Biochemist: Which surface does this antibody Fv cover on its target, bacterial small ribosomal subunit protein uS17?

The target sequence is MRGYVVSDKMDKTIVVEVEDRVKHALYGKVLRRNKKIKAHDEENSAGIGDLVIISETRPLSATKRFRLVEIVEKAK

The starting Fv is VH: QVQLQQSGAELSKPGASVKMSCKASGYNFSVYGMHWIKQRPGQGLEWIGYIVQQFQWIEYNQNFKDKATLTADKSSSTAYMELSSLTSEDSAVYYCARFLISDRYWGQGTTLTVSS VL: DIQLTQSPSSLAVSAGDNVTMSCKSSQSLLYDLMNKNFLAWYQQKPGQSPKLLIYWASTRASGVPDRFTGSGSGTDFTLTISRVQVEDLAIYYCHQQYELTTFGGGTKLEIK

Predicted starting complex, target first:
Amino acid sequence: MRGYVVSDKMDKTIVVEVEDRVKHALYGKVLRRNKKIKAHDEENSAGIGDLVIISETRPLSATKRFRLVEIVEKAK
Amino acid sequence: QVQLQQSGAELSKPGASVKMSCKASGYNFSVYGMHWIKQRPGQGLEWIGYIVQQFQWIEYNQNFKDKATLTADKSSSTAYMELSSLTSEDSAVYYCARFLISDRYWGQGTTLTVSS
Amino acid sequence: DIQLTQSPSSLAVSAGDNVTMSCKSSQSLLYDLMNKNFLAWYQQKPGQSPKLLIYWASTRASGVPDRFTGSGSGTDFTLTISRVQVEDLAIYYCHQQYELTTFGGGTKLEIK
Repeated sequence: MRGYVVSDKMDKTIVVEVEDRVKHALYGKVLRRNKKIKAHDEENSAGIGDLVIISETRPLSATKRFRLVEIVEKAK
Repeated sequence: QVQLQQSGAELSKPGASVKMSCKASGYNFSVYGMHWIKQRPGQGLEWIGYIVQQFQWIEYNQNFKDKATLTADKSSSTAYMELSSLTSEDSAVYYCARFLISDRYWGQGTTLTVSS
Repeated sequence: DIQLTQSPSSLAVSAGDNVTMSCKSSQSLLYDLMNKNFLAWYQQKPGQSPKLLIYWASTRASGVPDRFTGSGSGTDFTLTISRVQVEDLAIYYCHQQYELTTFGGGTKLEIK
């Protein structure tokens, strides 16, 4: 899952904005919605504006089920 | 200055294994993907896989999942690729590369020759 | 897997000509959130590692002459070289990073 880091304020945690495509049940159309996902960043490696890949992992907390797996582009 | 320095040329026999290295300098090695690419003489580029050391993330091209094993060592900033059960089809130049979208670096290549 | 098909496989032109080569993807490379395509172009001269020319489909990498132009979106992409020079003799590859990574088969450019 690919997205941009929109927050890195919490220790070892980033917030990533990702595209969420939801198919509308009545019309069969794909709806694009952005959503924010908390991801674990053990060494605080990513910063705001970085393009990253996150992956689902076993739950690390009640709200954190993803982890950082790659930095694809650094913010300028 | 970013540099990717690969290990020297290899001469191997069919059925053997070989492990080649790619030493990174000039950037934080552990947080970015290190990719490996095969190029046979006179042929195109074929992606093998990549590893992100810090996140213990590895992906392989399906054609290479039984051929290549990727590892990395943070303390030496070195990525490794081991090729097993060598055949003449494995004779090629092998590159390591860092593929950030706007900022890409390639190693100089390691030539592997597999001959009887 | 995303497949990239380049055409033509080779071409020969005179110095000063303009050339166009194609890269077609089996799936869209457009990242909708940023309206950017995960497509790059490389130049590989004989005996050398590939060199990045274009990323995001149309952005020239640092130090790349402006006679190299990338265009296209979605599944159809083009590299154009204006006023081709002798040193442009190379194989040109497209490269996608939308899903893992894949290279095109290459277009060999020869100068008559």

Structural biologist: Mostly strands. The heavy chain, HC, lies along target R67 to K74 and reaches the loop carrying E43 and S45. The light chain, LC, covers target R2, Y4, R32 and L51. Binder residues carry HC or LC, all others are the target's, and numbering runs sequentially along each chain. All structures and outcomes here are computed predictions, without experimental confirmation.

Biochemist: Each variant builds on the best design so far, the reference, and is compared with it. What does HC G33I/L100M do?

Structural biologist: Predicted binding is greatly reduced. In the reference, HC G33 in CDR-H1 grazes E70, and HC L100 in CDR-H3 rests against V72. The variant cannot be placed reliably, so no contacts reveal which substitution is responsible.

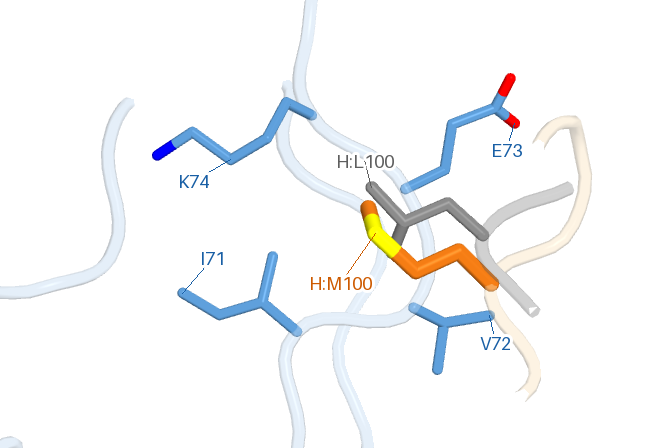
HC L100M near I71 to K74, with the old side chain gray, the new one orange and target residues blue. The close-ups each come from a single predicted structure, whose polar contacts are dashed; the description keeps to bonds found in a majority of the models.

Biochemist: What about LC D32H, in CDR-L1?

Structural biologist: Predicted binding is improved, and this becomes the reference. The aspartate forms salt bridges with R21 and R32 but sits near the negative E19. Histidine gives up the bridges and still lies against R32. Relief of charge repulsion may outweigh their loss.

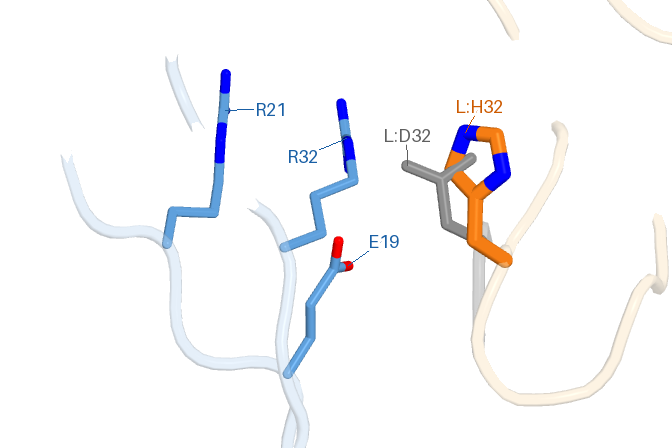
LC D32H with target E19, R21 and R32.

Biochemist: And HC S102Y, in CDR-H3?

Structural biologist: It reduces predicted binding, so serine stays. Tyrosine keeps the backbone hydrogen bond to E73 and leans on E73 and K76, but serine's side-chain bond goes, as does the backbone pairing of HC I101 with V72. The ring may pull the loop away from that strand.

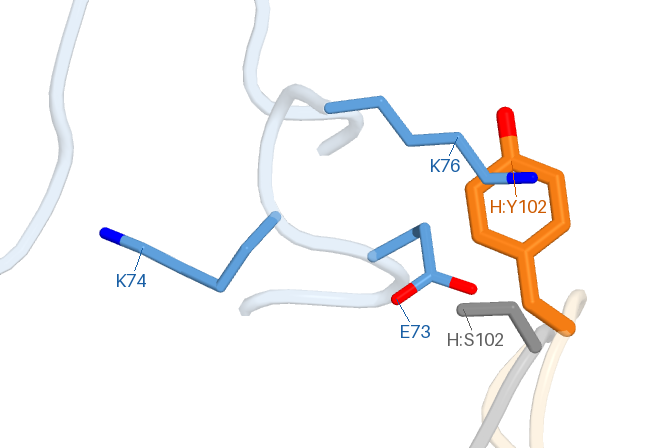
HC S102Y beside target E73, K74 and K76.

Biochemist: How does HC N28K/LC Y31W fare?

Structural biologist: Predicted binding is improved, and both substitutions carry forward. In CDR-H1, HC N28 has no stable partner, whereas lysine makes a salt bridge with E43 and hydrogen bonds to its backbone and to S45. HC S30 also gains a bond to E43.

In CDR-L1, tryptophan loses tyrosine's hydrogen bond to the R2 backbone, but its broader ring covers G3 as well as R2 and L51. LC W56 replaces LC F38 against L51. Either substitution, or both, could supply the gain.

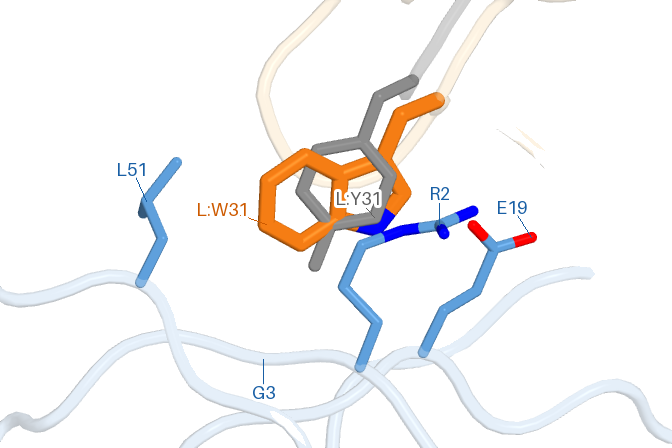
LC Y31W among target R2, G3, E19 and L51.

Biochemist: What happens with LC Q97F, in CDR-L3?

Structural biologist: Predicted binding is essentially unchanged, and the reference stands. Both side chains only brush R2, so the ring probably finds little to bury.

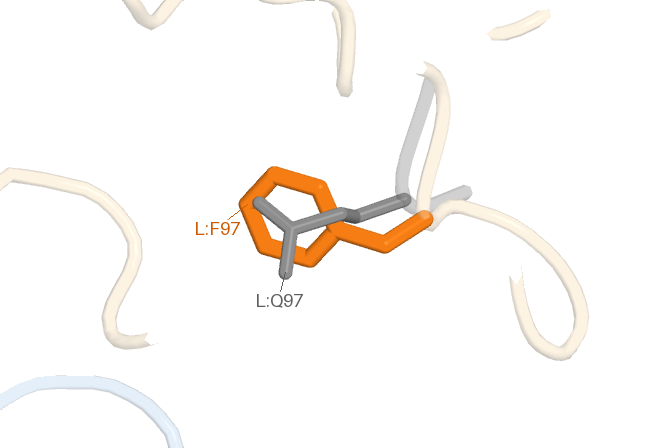
LC Q97F, with no target residue near enough to draw.

Biochemist: And HC Y50R, in CDR-H2?

Structural biologist: That leaves predicted binding about level, so tyrosine stays. Its hydrogen bond to E70 becomes a salt bridge, packing persists, and HC G33 gains a backbone hydrogen bond to E70. The cost of stripping water from the charges may cancel the benefit.

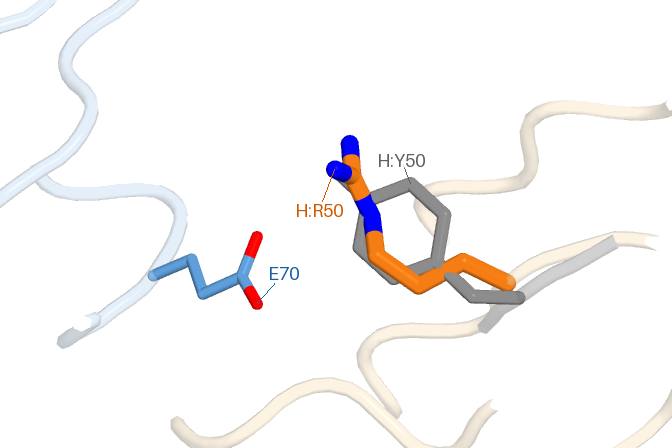
HC Y50R facing target E70.

Biochemist: What does LC H32Y/M34G do in CDR-L1?

Structural biologist: Predicted binding hardly moves, and neither is kept. Tyrosine touches E19 as well as R32, while glycine gives up methionine's packing against Y4 and L51, just skimming Y4. LC W31 gains contact with Y4 as LC L33 loses it. Gains and losses may balance.

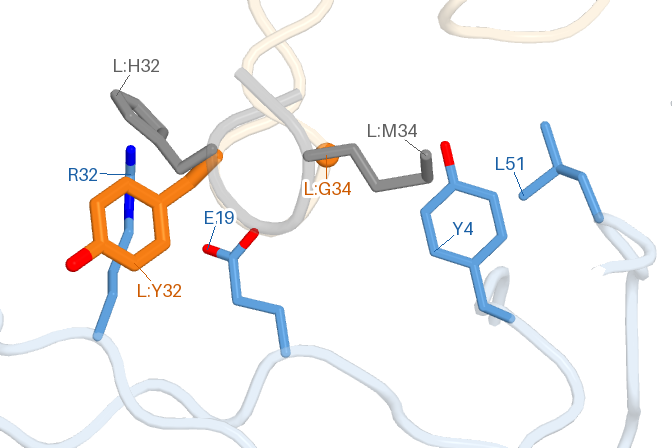
LC H32Y/M34G with target Y4, E19, R32 and L51.

Biochemist: How about HC F55A, in CDR-H2?

Structural biologist: This improves predicted binding and gives a new reference. Going into this variant, phenylalanine rests against R67. Alanine instead makes a backbone hydrogen bond to R67 and touches V69, while HC Q54 gains contact with E43. A smaller side chain plausibly lets the backbone settle against the strand.

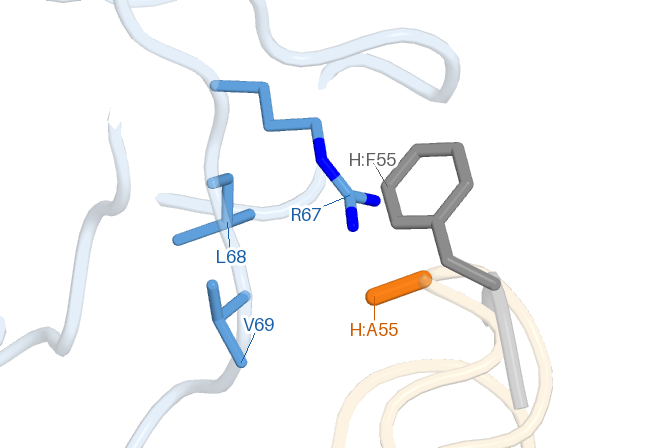
HC F55A alongside target R67, L68 and V69.

Biochemist: And LC M34N?

Structural biologist: Predicted binding is about the same, so methionine remains. Asparagine keeps contact with Y4 and adds a hydrogen bond to it, but leaves L51. Together with the glycine variant, this suggests a tolerant position.

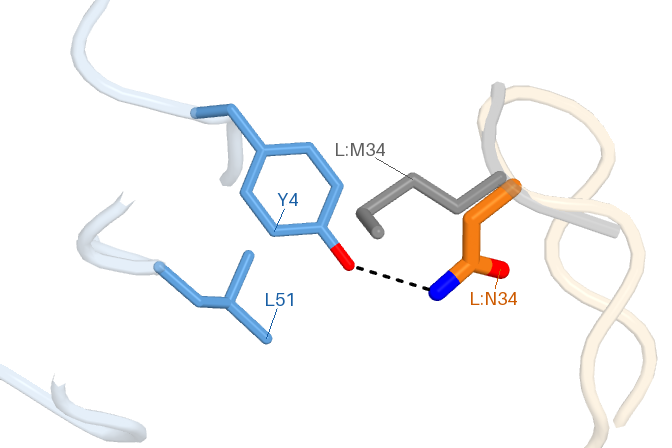
LC M34N near target Y4 and L51.

Biochemist: What about LC H32Y alone?

Structural biologist: It leaves predicted binding effectively unchanged, and histidine stays. Either ring lies against R32, while neighboring LC L33 shifts from Y4 and V18 toward E19 and R32. That fits the idea that losing aspartate's charge matters more than which ring replaces it.

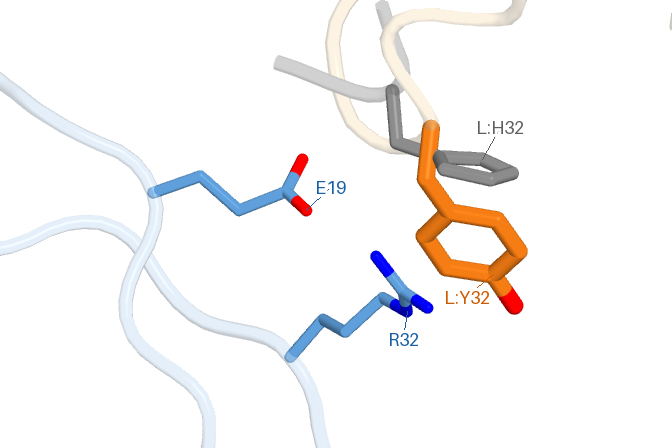
LC H32Y beside target E19 and R32.

Biochemist: What does LC L33F do, one position along?

Structural biologist: Predicted binding holds steady, and leucine is retained. Both residues touch E17, V18 and N34 and make a backbone hydrogen bond to E19. Phenylalanine trades packing against Y4 for E19, and LC W31 picks up Y4. Either hydrophobic side chain seems to serve.

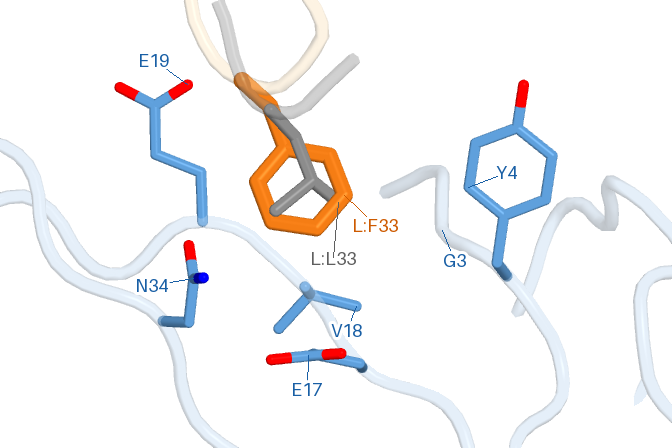
LC L33F with target Y4, E17, V18, E19 and N34.

Biochemist: How does HC W57Y/L100F fare?

Structural biologist: Predicted binding is reduced, so the reference stands. In CDR-H2, HC W57 spans S55 and V69, whereas the smaller tyrosine reaches only V69. Phenylalanine keeps leucine's contact with V72 and adds K74. Lost coverage or extra bulk in CDR-H3 could be the cause; the pair doesn't separate them.

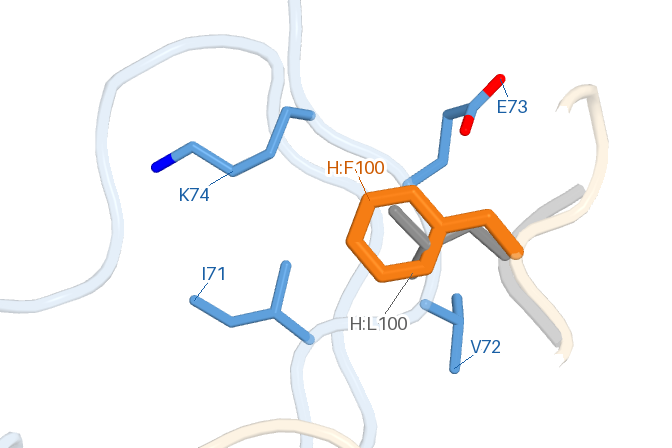
HC L100F beside target I71 to K74.

Biochemist: And HC Y32F, in CDR-H1?

Structural biologist: There is little change in predicted binding, so tyrosine stays. Both rings sit against I71, and phenylalanine also reaches K74. The hydroxyl appears dispensable.

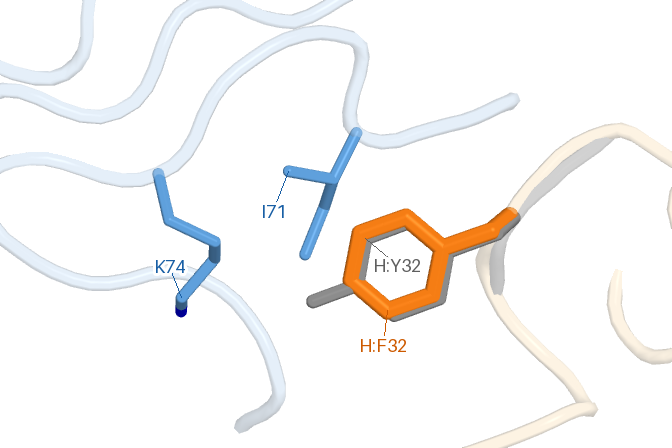
HC Y32F with target I71 and K74.

Biochemist: What happens with HC L100W/LC L33P?

Structural biologist: The pair reduces predicted binding and is dropped. Tryptophan contacts K74 instead of V72, although HC I101 gains packing against V72. Proline touches only E19, losing leucine's contacts with Y4, E17, V18 and N34 and the backbone hydrogen bond to E19. Proline's lack of an amide hydrogen could explain that lost bond, but either substitution may contribute to the decline.

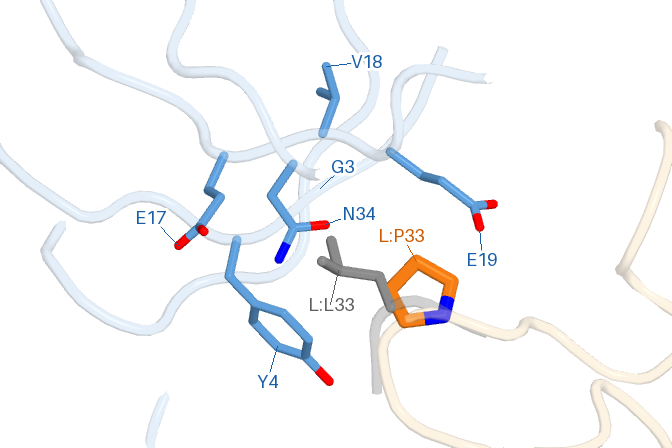
LC L33P near target Y4, E17, V18, E19 and N34.

Biochemist: What about HC V31P/S102I?

Structural biologist: Predicted binding is roughly unchanged, and neither carries forward. In CDR-H1, proline preserves valine's contacts with S45 and I71, including the backbone pairing with I71. Isoleucine swaps serine's side-chain hydrogen bond to E73 for packing and keeps the backbone bond. HC Q54 gains bonds to D41 and S45. Unlike in HC S102Y, the HC I101 pairing with V72 survives, so it may matter more than serine's hydroxyl.

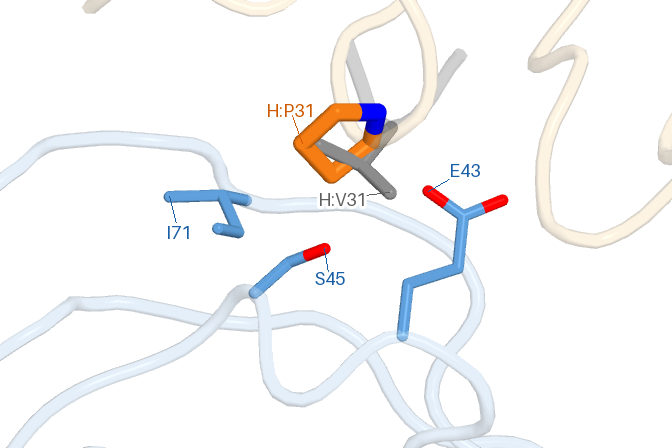
HC V31P among target E43, S45 and I71.

Biochemist: And HC Y50W/LC L33P?

Structural biologist: Predicted binding is sharply reduced, leaving the reference in place. Tryptophan, like tyrosine, touches and hydrogen bonds to E70. Proline again loses leucine's broad packing and backbone bond. That makes proline the likelier cause, though it never appears alone, and the contacts don't explain why this pair fares so much worse.

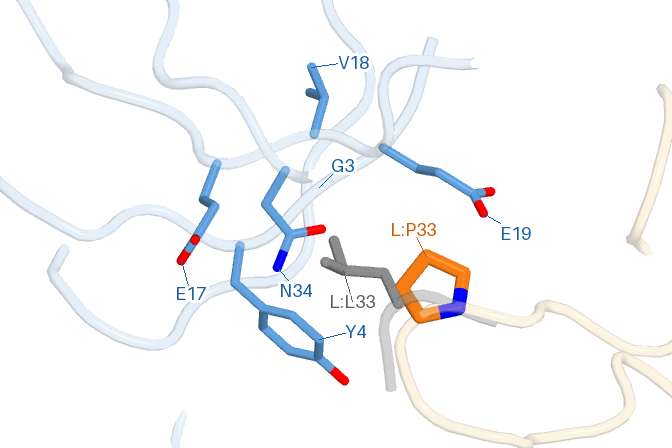
LC L33P with target Y4, E17, V18, E19 and N34.

Biochemist: Which design is best overall?

Structural biologist: The one carrying HC N28K/F55A and LC Y31W/D32H. Its predicted binding is greatly improved over the start, and its interface is modelled with confidence.

Its sequence is VH: QVQLQQSGAELSKPGASVKMSCKASGYKFSVYGMHWIKQRPGQGLEWIGYIVQQAQWIEYNQNFKDKATLTADKSSSTAYMELSSLTSEDSAVYYCARFLISDRYWGQGTTLTVSS VL: DIQLTQSPSSLAVSAGDNVTMSCKSSQSLLWHLMNKNFLAWYQQKPGQSPKLLIYWASTRASGVPDRFTGSGSGTDFTLTISRVQVEDLAIYYCHQQYELTTFGGGTKLEIK

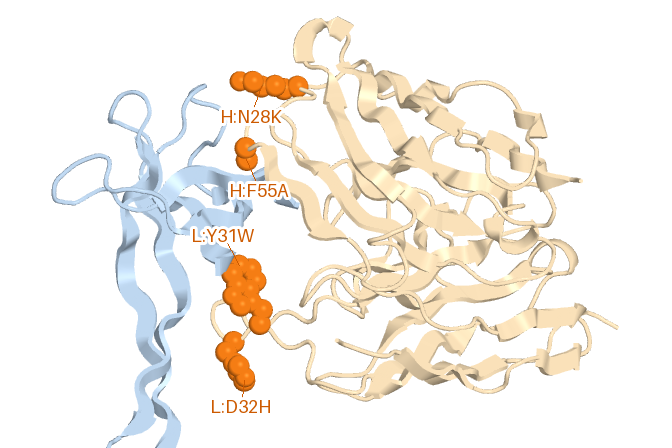
The final complex, with the target pale blue, the binder pale orange, and HC N28K/F55A and LC Y31W/D32H as orange spheres.

Biochemist: So what does this target want from a binder?

Structural biologist: The predictions favor backbone hydrogen bonds along the R67 to E73 stretch: HC A55 to R67, HC V31 to I71, HC I101 to V72 and HC S102 to E73. Around these, they favor a small side chain at HC 55 and a hydrogen bond donor at HC 50 for E70, with HC W57 and HC L100 covering V69 and V72. Acidic E43 is met by lysines, HC K28 and framework HC K74.

On the other patch, they favor a broad aromatic at LC 31 over R2, G3 and L51, though its benefit is seen only together with HC K28. LC 32 suits an uncharged ring against R32, and LC 33 a hydrophobic residue that keeps the backbone bond to E19. LC 34 and LC 97 look permissive.

They argue against negative charge at LC 32 and tyrosine at HC 102. From paired substitutions only, they also caution against proline at LC 33 and against replacing HC G33, HC W57 or HC L100.